# Shaping a helical minibinder against a bacterial zinc-finger protein

A phenylalanine near the target's C terminus, surrounded by side chains of the starting binder, is the landmark of this site. The target is a putative zinc-finger domain-containing protein from bacteria, and the binder has 92 residues.

Target: MAKTSCRDCVDLLVDYLEGVLPEDREKALDEHFMACPPCLDFLDQYRASSSLCRKAIETDMPDALAAKLGEFLNKSCK

Starting binder: SDNVIDELFEFLIKKKSSVSSELVKVYNKIEKSEEAKKLFVDMLIAVVKGDKKEAKKAARKLKEKLAKENPEFAIALPIVYEHVLVIVEIIQ

This is the structural model for those sequences.
Amino acid sequence: MAKTSCRDCVDLLVDYLEGVLPEDREKALDEHFMACPPCLDFLDQYRASSSLCRKAIETDMPDALAAKLGEFLNKSCK
Amino acid sequence: SDNVIDELFEFLIKKKSSVSSELVKVYNKIEKSEEAKKLFVDMLIAVVKGDKKEAKKAARKLKEKLAKENPEFAIALPIVYEHVLVIVEIIQ
């Protein structure tokens, strides 16, 4: 297997976080994060930013916006 | 339908204190491009449908379009995708 690069970590990050990568690719990324401080820092900053954004959306999104968006998306999915 | 999506981007952009300045730049770029905005909406729709394959296809296209403007915008795409997941989780 070719070694996982820093670019691979960025390109595959969404798949990695969704848990849809093949097991061998997931393990390769796990190992790379443990061996590459800049990539681990990126992942940590990503999770911290995502957690803050999740909290802001959950706390601050107006109920009216959420309802309109839900109606729009339900309509678009049929 | 453009009204609710415009309201969503206004909300996302105005939460600067909760979102990095780099990410605000990315959302501004998406908002100003009808093609990028459509790809963002395609991700939302695909996630609502549970169609991860379509969601990631739209994300890849958005990443490629943003990278043409500034390669560093492509790095933000995983965060944008996570925000799409959170948004769908909240409205469901």

None of these binders has been made or assayed, so every structure and outcome is a prediction.

That phenylalanine is F72. The binder's helices 1 and 3 meet the stretch around it, helix 4 faces the target's acidic D11, D15 and E18, and helix 5 runs past target Y46 and I57. Mutations always refer to the binder, and each trial starts from the running best.

## Trial 1

The predicted effect of V19F/P78D on binding is neutral. F19 reaches target C53 from helix 1, while D78 trades target L13 for V14 and keeps the backbone hydrogen bond to Y46. Salt bridges to target E18 and D11 disappear as one to R54 forms.

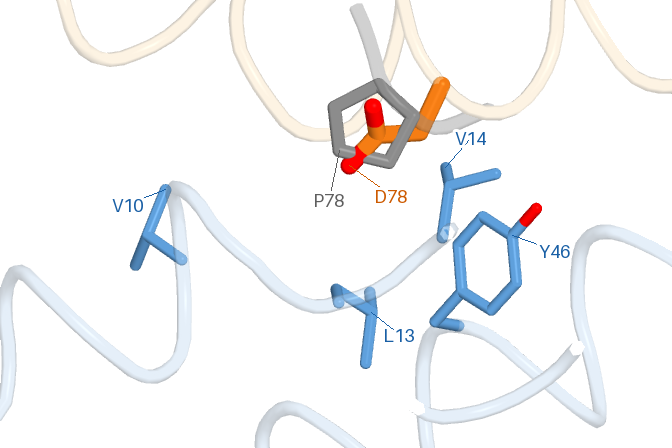
P78D beside target L13, V14 and Y46, with the old side chain gray, the new one orange and target residues blue. These views use one predicted model apiece and draw its polar contacts as dashes; only those that persist from model to model count as bonds in the text.

## Trial 2

In the K56R/H83N variant, predicted recognition of the target is better. On helix 4, R56 keeps the salt bridge to target D15 and adds packing on V20, plausibly through its longer reach. On helix 5, the smaller N83 touches target I57 instead of C53. Either could be responsible, and both are carried forward.

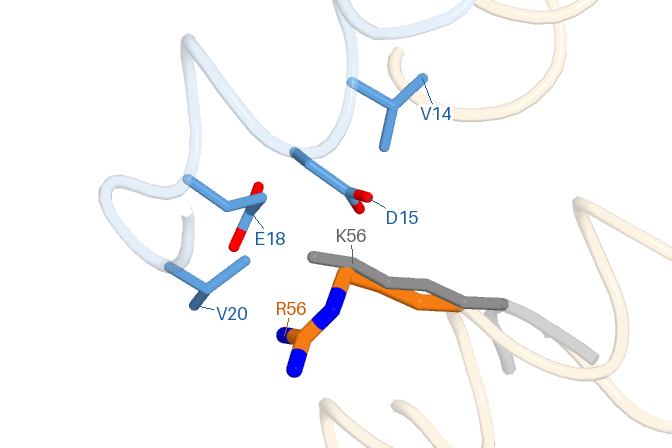
K56R with target V14, D15, E18 and V20.

## Trial 3

Grafting V4M/I45M onto the running best leaves its modelled grip unchanged. M4 covers target K68, L69 and F72 as valine does, and M45 shifts from target S76 to C77. The longer side chains find little new to hold.

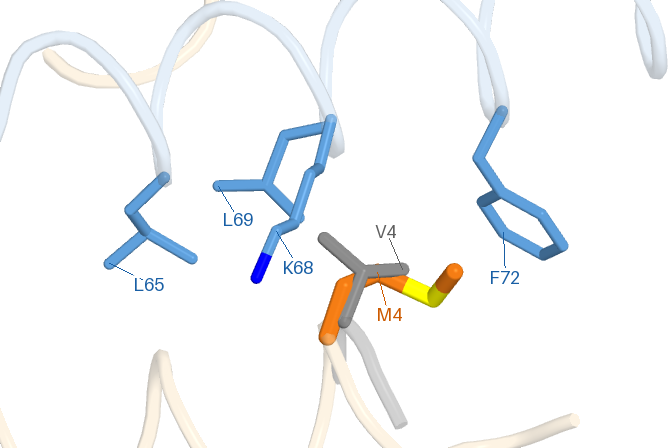
V4M with target L65, K68, L69 and F72.

## Trial 4

With K16L/L85K, the running best is predicted to be outperformed as a binder. K16 has no steady partner, whereas leucine packs on target C53. L85 only grazes target E18, whereas lysine forms a salt bridge with it. Each new side chain suits its neighbor's chemistry, though their contributions cannot be separated. Both are kept.

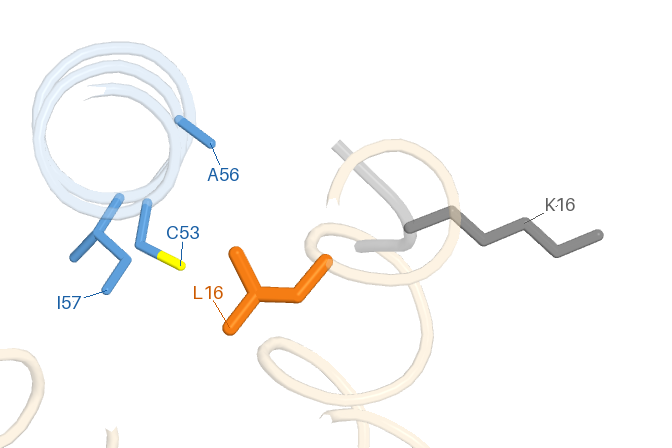
K16L with target C53, A56 and I57.

## Trial 5

For L8K/I45M, the computed effect on binding is strongly unfavorable. No reliable bound structure emerges. Since I45M is tolerated in trial 3, suspicion falls on putting a charge where binder L8 packs against the hydrophobic target L69.

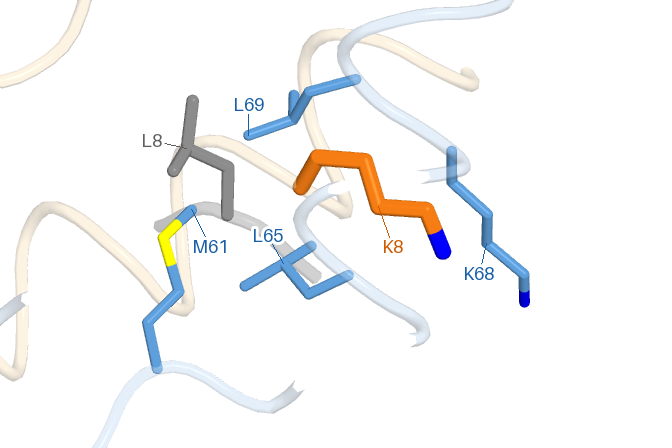
L8K with target M61, L65, K68 and L69.

## Trial 6

In the L8R/E82M variant, predicted recognition is far poorer, again without a trustworthy pose. Methionine cannot replace the salt bridge from binder E82 to target R54, but the shared feature with trial 5 is a positive charge at position 8, the likelier cause.

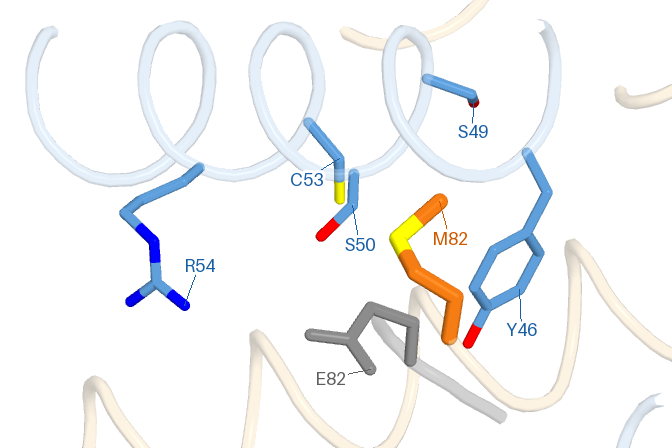
E82M with target Y46, S49, S50, C53 and R54.

## Trial 7

Adding E7L/V48I makes little difference to the predicted grip. L7 gives up the salt bridge to target K68 and just brushes L65, so that bridge looks dispensable. I48 covers target L73 and C77, like the valine it replaces.

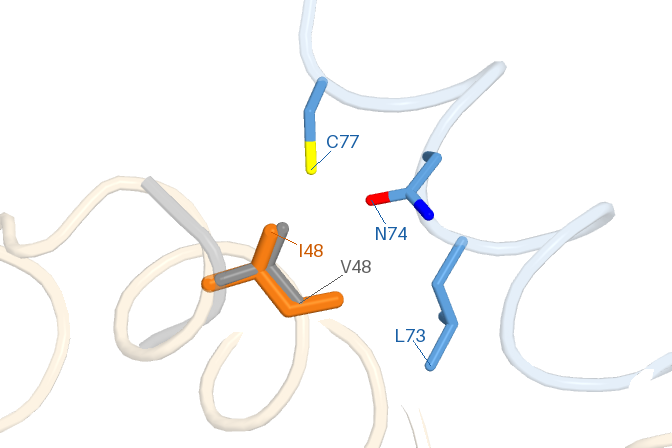
V48I with target L73, N74 and C77.

## Trial 8

If F11Y/N83W goes ahead, the running best is expected to remain by far the better binder. Y11 gains a hydrogen bond to the backbone of target M61 but loses I57. W83 keeps target C53 and I57, while binder L12 and L16 lose their hold on that same pair. The bulky indole may be pushing helix 1 away, although the tyrosine could also contribute.

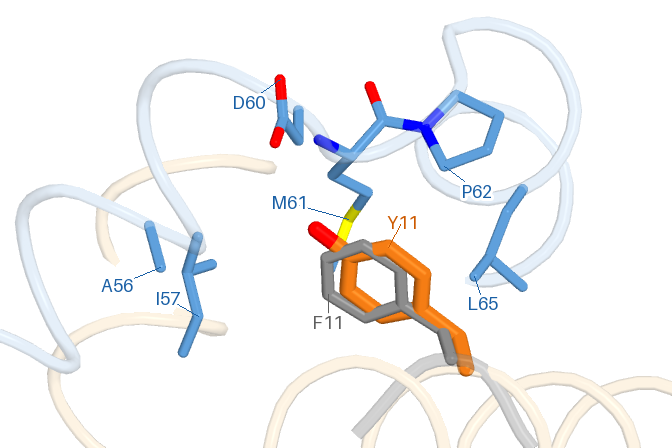
F11Y with target I57, D60, M61, P62 and L65.

## Trial 9

L12S/A74L comes out neutral for predicted binding. Serine drops the contact with target I57, while L74, at the start of helix 5, packs on target R7 where alanine only skims V10. The changes may offset each other, or both may be minor.

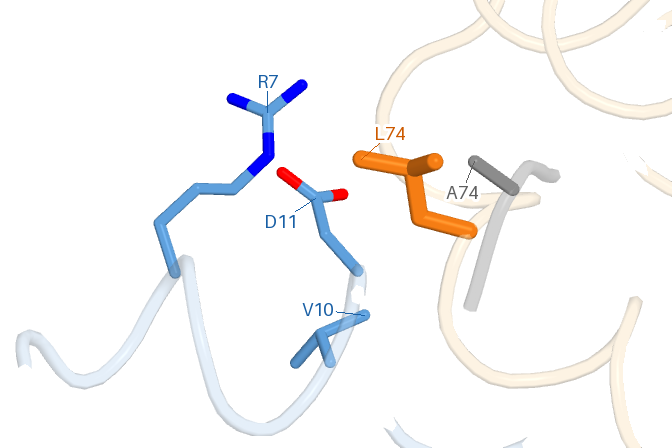
A74L with target R7, V10 and D11.

## Trial 10

In the F11W/I91V variant, modelled recognition is intact. Tryptophan keeps all of phenylalanine's target partners: I57, D60, M61, P62 and L65. The shorter V91 loses target L73 but retains A66, L69 and G70.

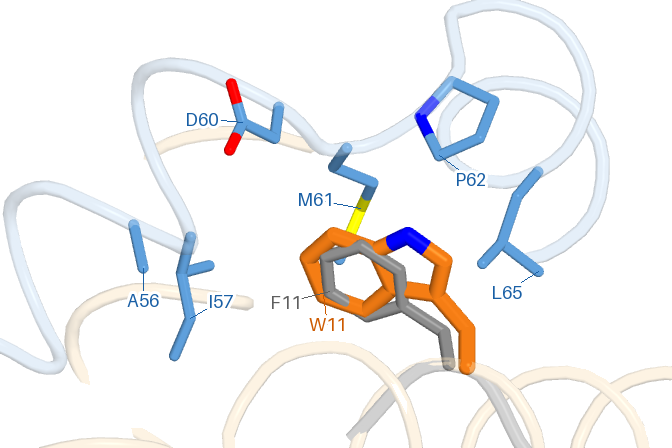
F11W with target I57, D60, M61, P62 and L65.

## Trial 11

Putting L16S/P78L into the running best leaves its computed grip about the same. S16 lets go of target C53, which binder V19 now touches. L78 swaps target V14 for F42 and stays on L13 and Y46. Losing L16 so cheaply hints that K85 matters more in trial 4, though compensation is possible.

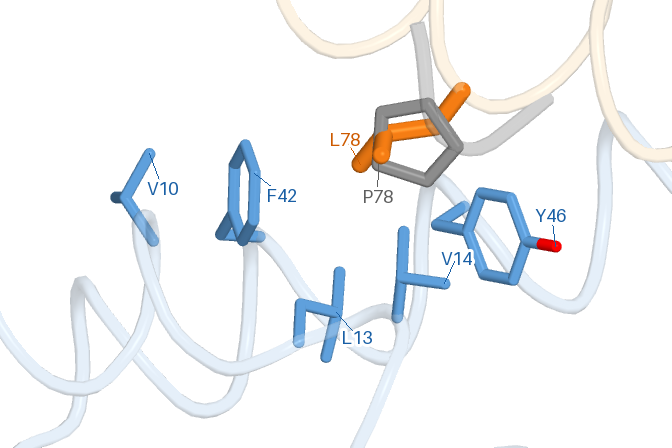
P78L with target L13, V14, F42 and Y46.

## Trial 12

With Y81F/N83K, the design is predicted to fall far behind the running best. F81 preserves the packing on target V14 and E18. K83 adds hydrogen bonds to target S50 and packs along C53, R54 and I57, so the extra contacts do not explain the result. A partly buried charge beside target R54 may be costly, but the lost hydroxyl at binder position 81 cannot be excluded.

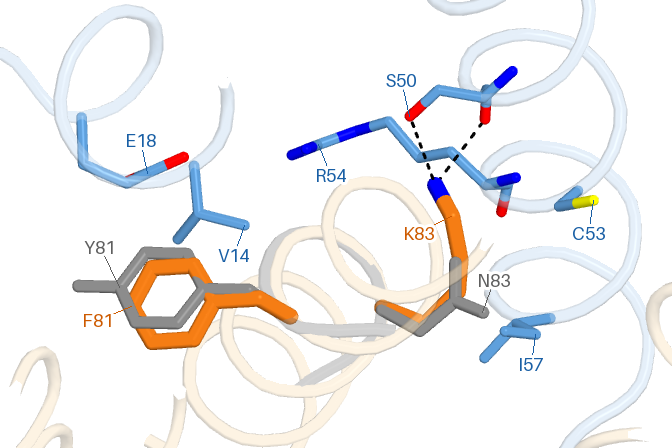
N83K and Y81F with target V14, E18, S50, C53, R54 and I57.

## Trial 13

The expected effect of F11W/I79V on binding is neutral. W11 again matches phenylalanine's contacts, and V79 stays on target Y46 while adding S49. Both swaps preserve hydrophobic character.

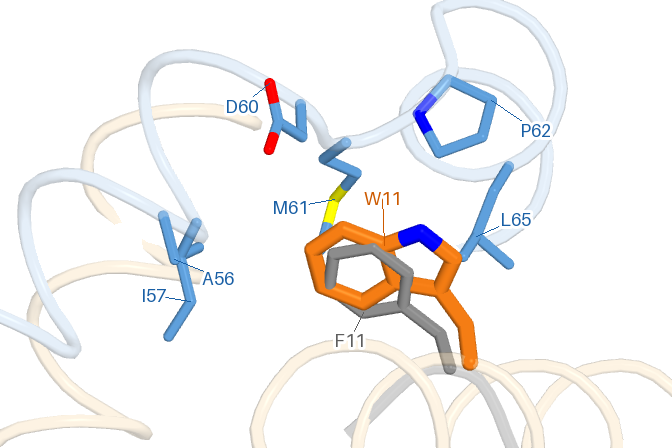
F11W with target I57, D60, M61, P62 and L65.

## Trial 14

In the K85Y/I87R variant, predicted recognition is much poorer. Y85 loses the salt bridge to target E18, and R87 finds no steady partner where isoleucine packs on target M61. That contact also vanishes in neutral trials, so the likelier costs are the lost bridge or a charge in hydrophobic surroundings.

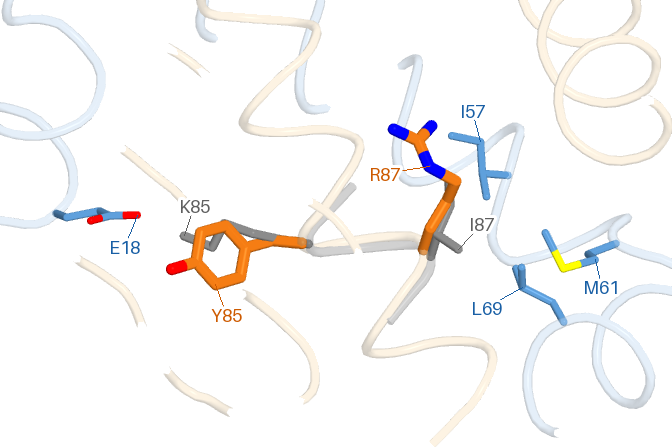
I87R and K85Y with target E18, I57, M61 and L69.

## Trial 15

Grafting on K15R/K63R leaves the modelled grip unchanged. The salt bridges to target D60 and D11, respectively, both survive, and R63 adds some packing on D11. Either basic side chain seems to serve.

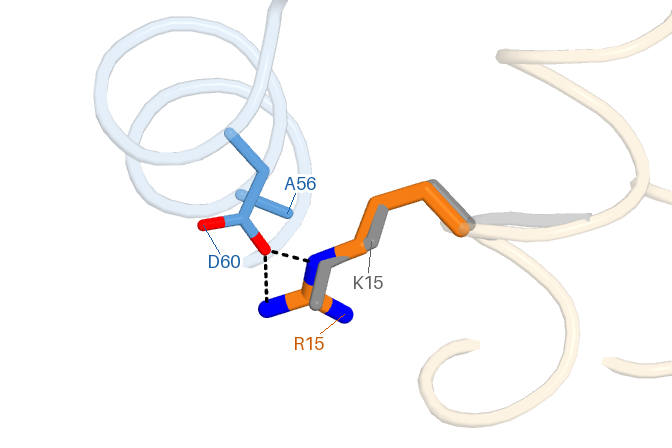
K15R with target A56 and D60.

## Trial 16

If K15R/V86M goes ahead, the running best is predicted to be matched. M86 extends valine's contacts with target R54 and I57 to S50 and C53. This time R15 touches target D60 without a salt bridge and loses A56. Wider coverage brings no net gain.

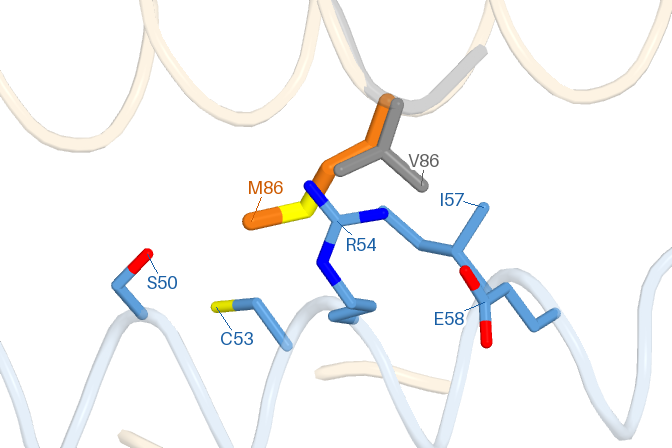
V86M with target S50, C53, R54 and I57.

## Trial 17

For K52R/I75Q, the predicted effect on binding is favorable. R52 keeps the salt bridge to target E18, which also gains a bridge from binder R56 and a hydrogen bond from binder Y81. Q75 leaves target F42 for V10. The richer network around E18 is a plausible reason, though neither mutation is tested alone. Both are carried forward.

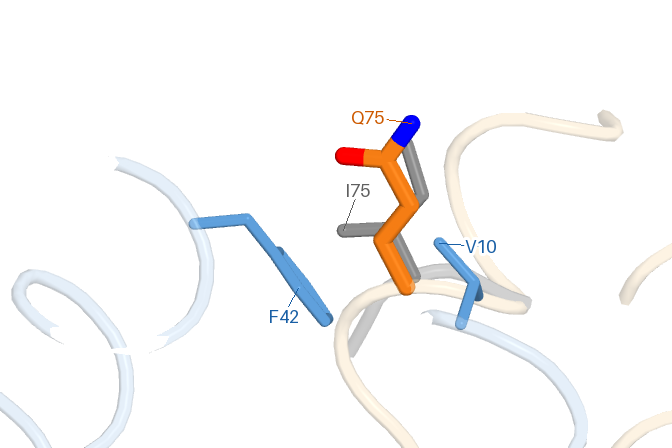
I75Q with target V10 and F42.

## Trial 18

In the F11W/R60K variant, computed recognition holds level. W11 once more reproduces phenylalanine's contacts. On helix 4, R60 has no steady partner and lysine scarcely reaches target D15.

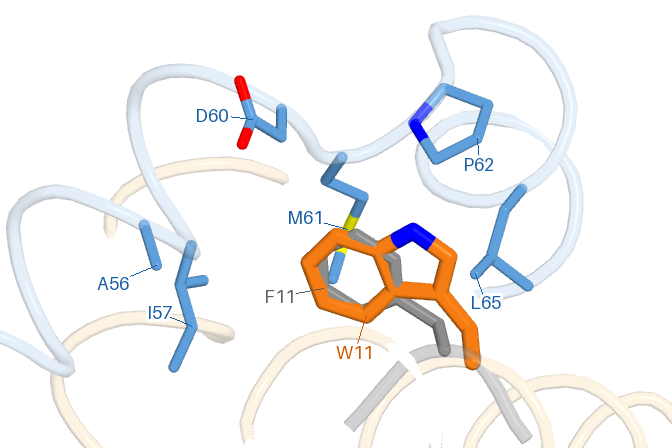
F11W with target I57, D60, M61, P62 and L65.

## What this target wants

The overall best comes from trial 17 and carries K16L/K52R/K56R/I75Q/H83N/L85K. It is predicted to bind far better than the start, with a confidently modelled interface.

Final binder: SDNVIDELFEFLIKKLSSVSSELVKVYNKIEKSEEAKKLFVDMLIAVVKGDRKEARKAARKLKEKLAKENPEFAQALPIVYENVKVIVEIIQ

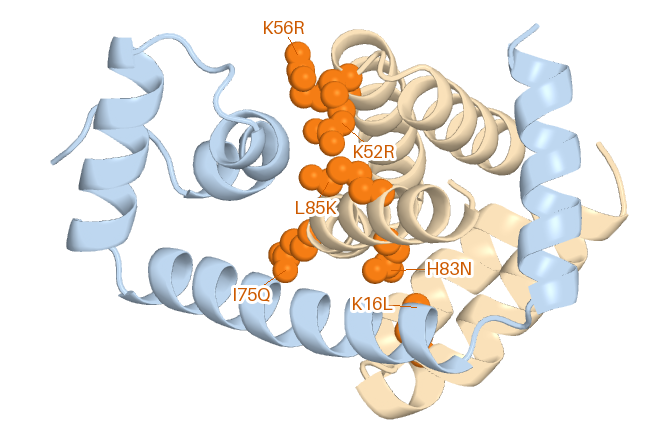
The final complex, with the target pale blue, the binder pale orange and side chains that differ from the start as orange spheres.

The predictions favor a hydrophobic anchor on binder helix 1: leucine at 8 against target L69, and phenylalanine or tryptophan at 11 against the stretch from I57 to L65. Binder positions 4, 45, 48, 79, 86 and 91 extend the nonpolar surface and tolerate the hydrophobic swaps tried.

At the target's acidic patch, they favor positive charge: binder R52, R56 and K85 around D15 and E18, with lysine or arginine at 63 for D11. Binder Y81 adds a hydrogen bond to E18, and E82 pairs with target R54. Position 83 appears best kept small and uncharged, as asparagine.

Above all, the predictions argue against positive charge at binder position 8. With less certainty, since the mutations come in pairs, they disfavor tryptophan or lysine at 83, and arginine at 87 combined with the loss of K85. Extra contacts alone do not reliably improve predicted binding.